# Mutating an antibody Fv against a PH domain-containing protein

Target, a PH domain-containing protein (possibly a single domain of it): MEQQIEAKLTGTDSTIDGTLEPIAYGNFTKAYEFKSVDGTLHLIIAQEADGGWIRLTGTEPYLSSWIDELAAQVG

Starting Fv: VH: QVQLVQSGAEVKKPGASVKVSCKASGYTFTRSFFVWVRQAPGQGLEWMGDLLASSGRTFYSENFKGRVTMTRDTSTSTVYMELSSLRSEDTAVYYCARSDVDYRNRLHWGQGTLVTVSS VL: DIQMTQSPSSLSASVGDRVTITCQASQDIFGFISWYQQKPGKAPKLLIYYANNLEDGVPSRFSGSGSGQDYTLTISSLQPEDFATYYCLQFYRPPFTFGQGTKLEIK

Numbering ran sequentially along each chain, not by an antibody scheme, and binder residues are labelled heavy or light. All structures and binding changes here were computed, not observed experimentally.

The site spanned target strands and adjoining loops. The light chain covered target Tyr25, Glu33, Lys35, His42 and Thr57 through Thr59. Heavy CDR2 faced target Asn27, Phe28 and Glu48, while heavy CDR3 ran along target Arg55 through Tyr62. Each round was compared with the best design so far, called the reference.

## Round 1

With heavy Arg57 to Gln and light Asn52 to Asp, predicted affinity seemingly matched that of the starting design, which remained the reference. In heavy CDR2, Gln57 still hydrogen-bonded to target Asn27 and lay against Phe28. The salt bridge to target Glu48 disappeared, but heavy Ser54 gained a hydrogen bond there, perhaps compensating. Light position 52 made no lasting contact in either form.

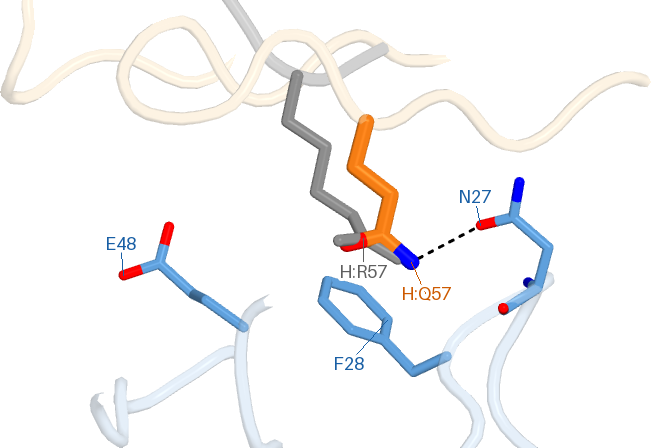
Heavy Arg57 to Gln (old side chain gray, new orange) beside target Asn27, Phe28 and Glu48 (blue). Here and below, any dashes link polar atoms that lie close in one sampled model; only those that persist from model to model count as bonds in the text.

## Round 2

For the binder carrying heavy Phe59 to Trp, predicted association was favored over the reference. This CDR2 phenylalanine had touched only target Phe28, whereas the larger indole also reached Tyr25 and Gly26. Heavy Phe33 gained contact with target Leu56 too. The broader coverage probably outweighed two lost light-chain contacts, and the mutation was carried forward.

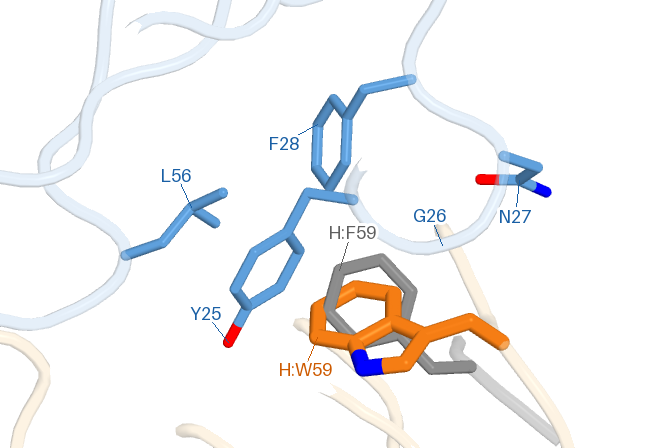
Heavy Phe59 to Trp beside target Tyr25, Gly26 and Phe28.

## Round 3

The computed effect on affinity of heavy Arg57 to Leu with light Pro94 to Glu was detrimental. Heavy Leu57 still touched target Phe28 but could not bond to Asn27 or Glu48. Since glutamine had been tolerated, losing target Asn27 was a plausible cost. Light Glu94 stayed against target Tyr25, but swapping a rigid CDR3 proline for a charge may also have hurt.

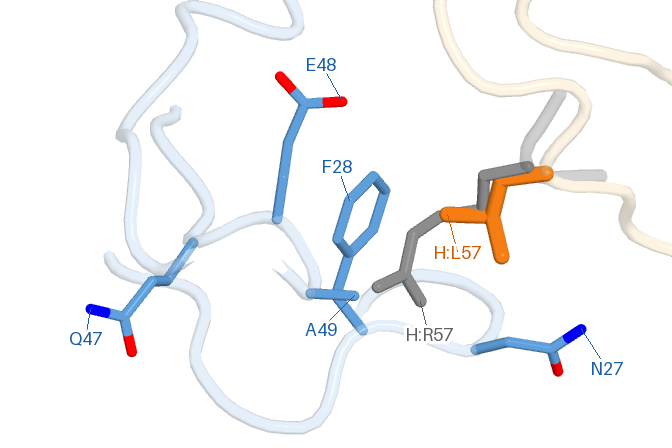
Heavy Arg57 to Leu near target Asn27, Phe28 and Glu48.

## Round 4

After light Phe30 to Tyr, Phe91 to Leu and Phe96 to Tyr, the binder was predicted to bind tighter. Both new hydroxyls found hydrogen-bond partners: light Tyr30 in CDR1 reached target Lys35, and light Tyr96 in CDR3 bonded to and settled against target Tyr25. Light position 91 only grazed target Thr57, before and after. The backbone of heavy Asn105 also gained a bond to target Glu60. All three mutations entered the reference, their separate contributions unresolved.

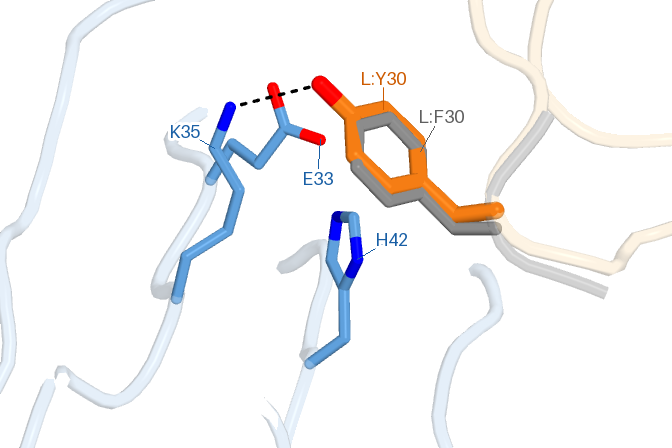
Light Phe30 to Tyr with target Glu33, Lys35 and His42.

## Round 5

With heavy Trp59 to Phe and Asn105 to Gln, modelled affinity appeared far lower than the reference's. The smaller ring touched target Gly26 and Asn27 but left Tyr25 and Phe28. In heavy CDR3, the longer Gln105 lost both hydrogen bonds to target Glu60. Round 2 suggested that the reversion explained at least part of the drop.

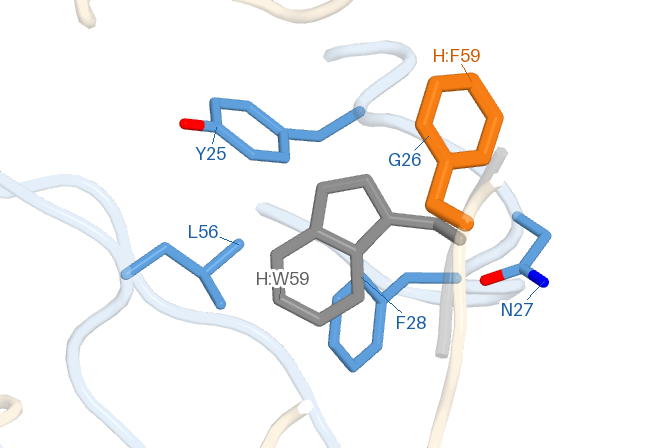
Heavy Trp59 to Phe beside target Tyr25 through Phe28.

## Round 6

For the binder carrying heavy Asn105 to His and light Tyr92 to Gln, computed association was strongly disfavored. The variant could not be placed reliably, so its contacts were unknown. In the reference, heavy Asn105 had bonded to target Glu60, while light Tyr92 in CDR3 had bonded to target Glu33 and covered Ile44. Disturbing either could have been costly.

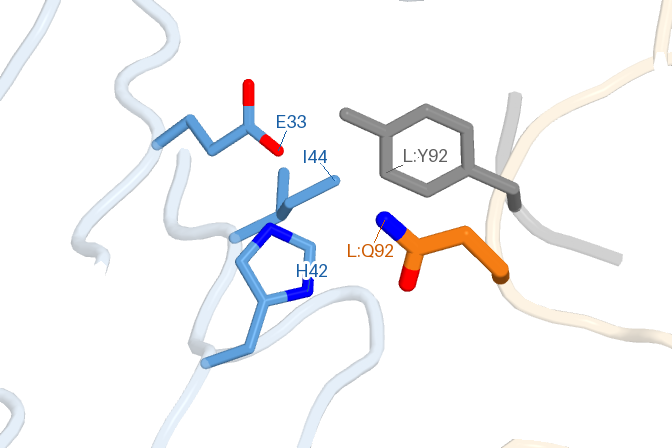
Light Tyr92 to Gln with target Glu33, His42 and Ile44.

## Round 7

The predicted effect of light Phe32 to Tyr on affinity was detrimental. This CDR1 ring kept its contacts with target His42 and Gly58 and added hydrogen bonds to both. However, heavy Arg104 and Asn105 lost their bonds to target Glu60. Accommodating the hydroxyl may have shifted heavy CDR3, costing more than it gained.

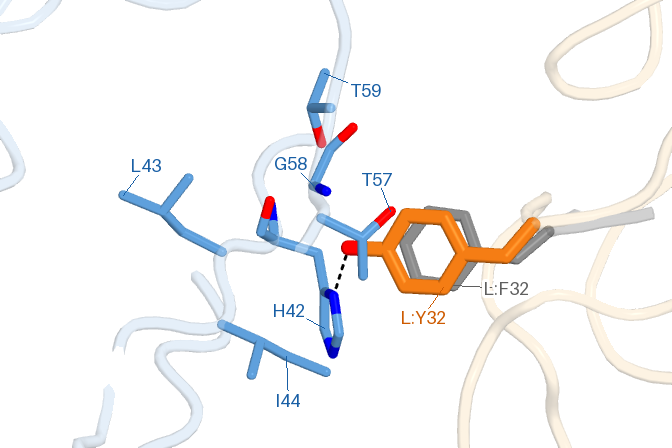
Light Phe32 to Tyr near target His42, Thr57 and Gly58.

## Round 8

After heavy Asp102 to Ala and Arg104 to Tyr, the binder was expected to bind far more loosely. No trustworthy arrangement of the complex emerged. Heavy Asp102 had hydrogen-bonded to target Tyr62, and heavy Arg104 to the backbone of target Leu56. Replacing both side chains probably removed CDR3 anchors, though the blame could not be divided.

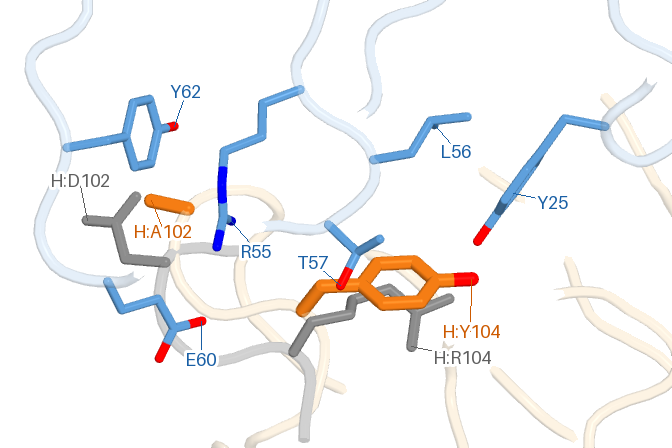
Heavy Asp102 to Ala and Arg104 to Tyr with target Leu56, Glu60 and Tyr62.

## Round 9

With heavy Asp102 to Phe, heavy Arg104 to Asn and light Tyr50 to Phe, predicted affinity seemed much lower. Heavy Phe102 touched target Tyr62 without the hydrogen bond. Heavy Asn104 bonded to target Leu56 and Thr57, but both it and heavy Asn105 let go of target Glu60. Light Phe50 in CDR2 kept its contact with target Thr59, making the heavy mutations the likelier cause.

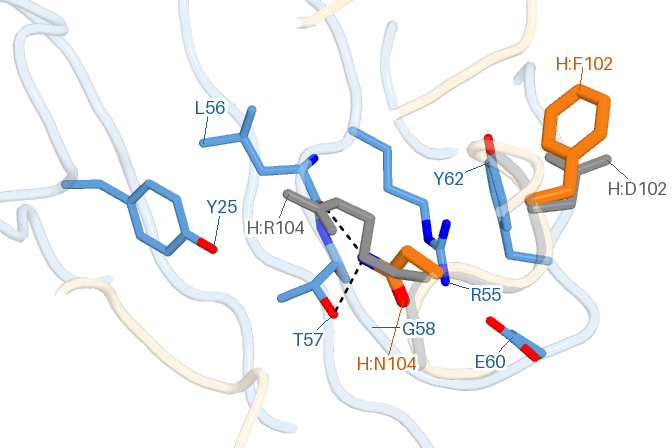
Heavy Asp102 to Phe and Arg104 to Asn with target Leu56, Thr57 and Tyr62.

## Round 10

For the binder carrying light Tyr30 to Leu, modelled association was disfavored relative to the reference. Leucine still met target His42 but lost both the packing and the hydrogen bond at Lys35. Spanning the two apparently called for a longer, aromatic side chain.

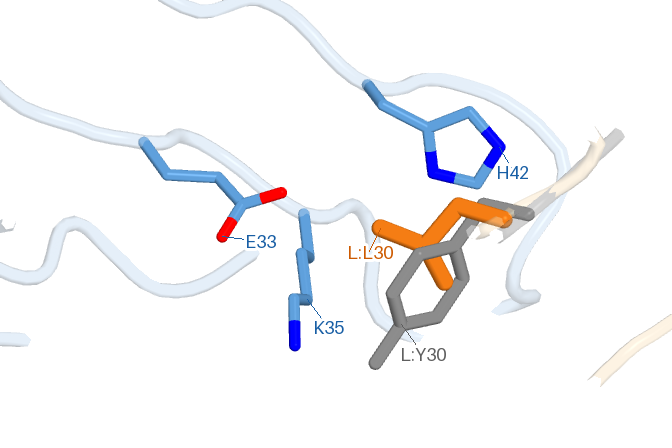
Light Tyr30 to Leu beside target Lys35 and His42.

## Round 11

The expected effect on affinity of light Tyr96 to Trp was detrimental. The indole rested on target Tyr25 but did not reproduce the hydrogen bond. A well-placed hydroxyl seemed more useful here than extra ring surface.

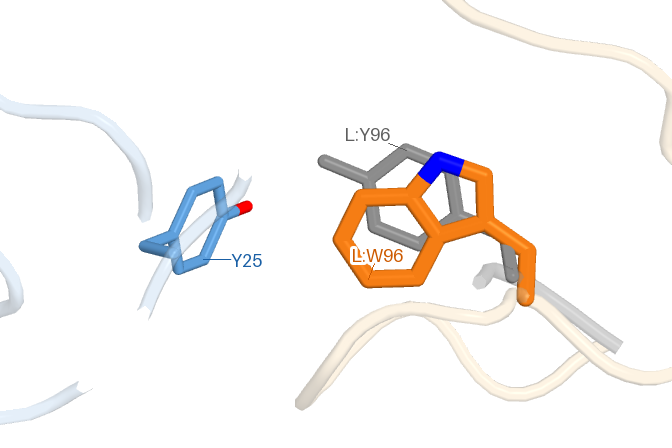
Light Tyr96 to Trp beside target Tyr25.

## Round 12

After light Tyr30 to Glu and Phe32 to Tyr, much looser binding was predicted. Light Glu30 formed a salt bridge with target Lys35 but gave up the ring's packing on it. Light Tyr32 again added hydrogen bonds, while the heavy chain lost contacts with target Arg55, Leu56 and Thr57. The drop exceeded that of round 7, suggesting that the charge pair was a poor substitute for tyrosine.

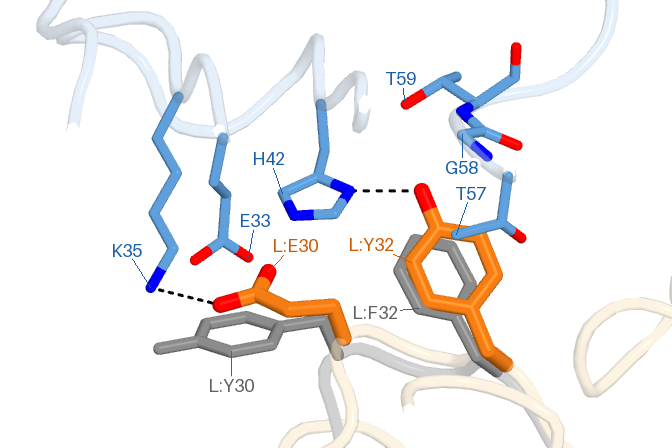
Light Tyr30 to Glu and Phe32 to Tyr with target Lys35, His42 and Gly58.

## Round 13

With light Tyr30 to Arg, computed affinity was seemingly far below the reference's. Arginine formed a salt bridge with target Glu33, but put a positive charge near Lys35, the tyrosine's former hydrogen-bond partner. Repulsion probably compounded the loss of the ring. Heavy Asn105 also lost a bond to target Glu60.

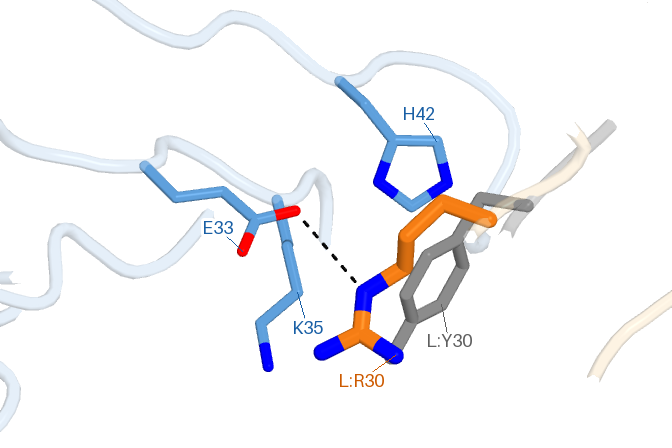
Light Tyr30 to Arg near target Glu33, Lys35 and His42.

## Round 14

For the binder carrying heavy Phe33 to Leu and light Tyr96 to Lys, predicted association was heavily disfavored. The complex was too uncertain to assign contacts. The mutations removed two rings, one in heavy CDR1 that had rested on target Leu56 and one that had bonded to target Tyr25. Either loss might have mattered.

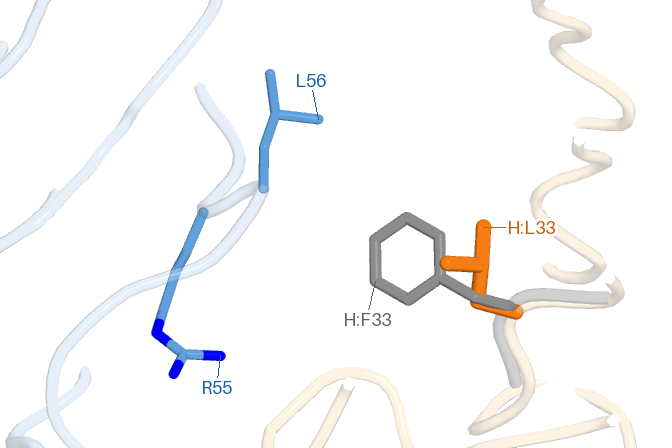
Heavy Phe33 to Leu, overlaid on the reference pose, with target Arg55 and Leu56.

## Round 15

The modelled effect on affinity of heavy Asp102 to Phe with light Tyr96 to Ile was severely detrimental. Again there was no dependable placement. Neither hydrophobic side chain could supply the former hydrogen bonds to target Tyr62 and Tyr25, an explanation resting on chemistry alone.

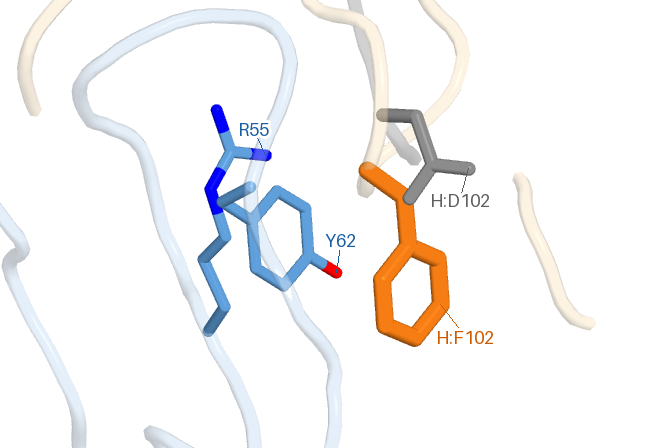
Heavy Asp102 to Phe, overlaid on the reference pose, with target Arg55 and Tyr62.

## Round 16

After heavy Arg104 to Ile, the binder was predicted to hold far more loosely. Isoleucine kept the contact with target Thr57 and the backbone bond to Glu60, but could not bond to the Leu56 backbone. Heavy Phe33 also left target Leu56. Arginine's reach and polar tip probably suited this spot better than a short, branched hydrophobe.

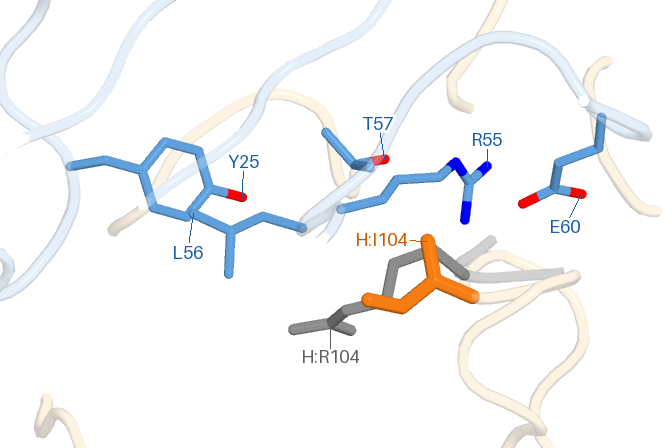
Heavy Arg104 to Ile with target Leu56, Thr57 and Glu60.

## Round 17

With heavy Arg57 to Gln and light Tyr49 to His, predicted affinity appeared higher than that of the round 4 reference, and both were kept. As in round 1, heavy Gln57 held target Asn27 and Phe28 while heavy Ser54 picked up target Glu48. Light position 49, in the framework, only brushed target Glu60 in either form.

Light Tyr92 gained contacts with target Tyr25 and His42, whereas heavy Trp59 left target Tyr25, and heavy Arg104 and Asn105 lost bonds to target Leu56 and Glu60, respectively. These mixed changes did not clearly explain the gain, and neither mutation was tested alone.

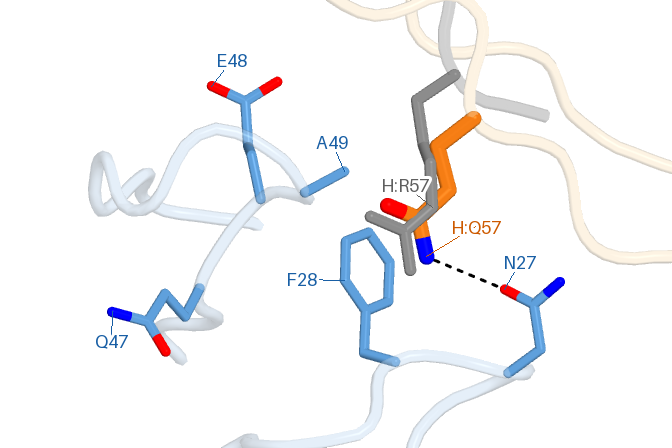
Heavy Arg57 to Gln near target Asn27, Phe28 and Glu48.

## Final design

The best design came from round 17: VH: QVQLVQSGAEVKKPGASVKVSCKASGYTFTRSFFVWVRQAPGQGLEWMGDLLASSGQTWYSENFKGRVTMTRDTSTSTVYMELSSLRSEDTAVYYCARSDVDYRNRLHWGQGTLVTVSS VL: DIQMTQSPSSLSASVGDRVTITCQASQDIYGFISWYQQKPGKAPKLLIHYANNLEDGVPSRFSGSGSGQDYTLTISSLQPEDFATYYCLQLYRPPYTFGQGTKLEIK

It carried heavy Gln57 and Trp59 with light Tyr30, His49, Leu91 and Tyr96. Its predicted binding was far better than the starting Fv's, and its interface was modelled with moderate confidence.

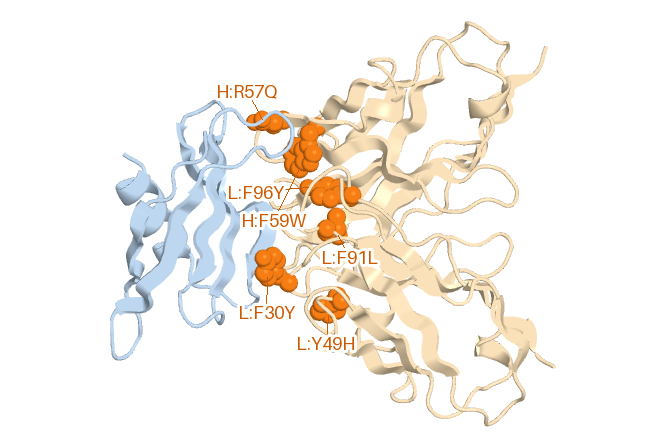
The final complex, with the target pale blue, the binder pale orange and mutated side chains as orange spheres.

## What the target wanted

The predictions favored aromatic coverage of the target's Tyr25 through Phe28 loop, with tryptophan at heavy 59 and a hydrogen-bonding tyrosine at light 96. Heavy 57 suited a polar side chain reaching target Asn27, with no charge required. Around target Lys35 and His42, they preferred tyrosine at light 30 and phenylalanine at light 32.

They also favored keeping heavy Arg104 along target Thr57 and Glu60. Heavy Phe33, Asp102 and Asn105 and light Tyr92 looked worth preserving, although they were changed only in combinations.

The predictions argued against hydrophobic replacements for the polar residues of heavy CDR3, positive charge beside target Lys35, and trading interface rings for aliphatic or charged side chains. An added hydrogen bond or salt bridge was no assurance of better predicted binding, particularly when heavy CDR3 lost contacts in exchange.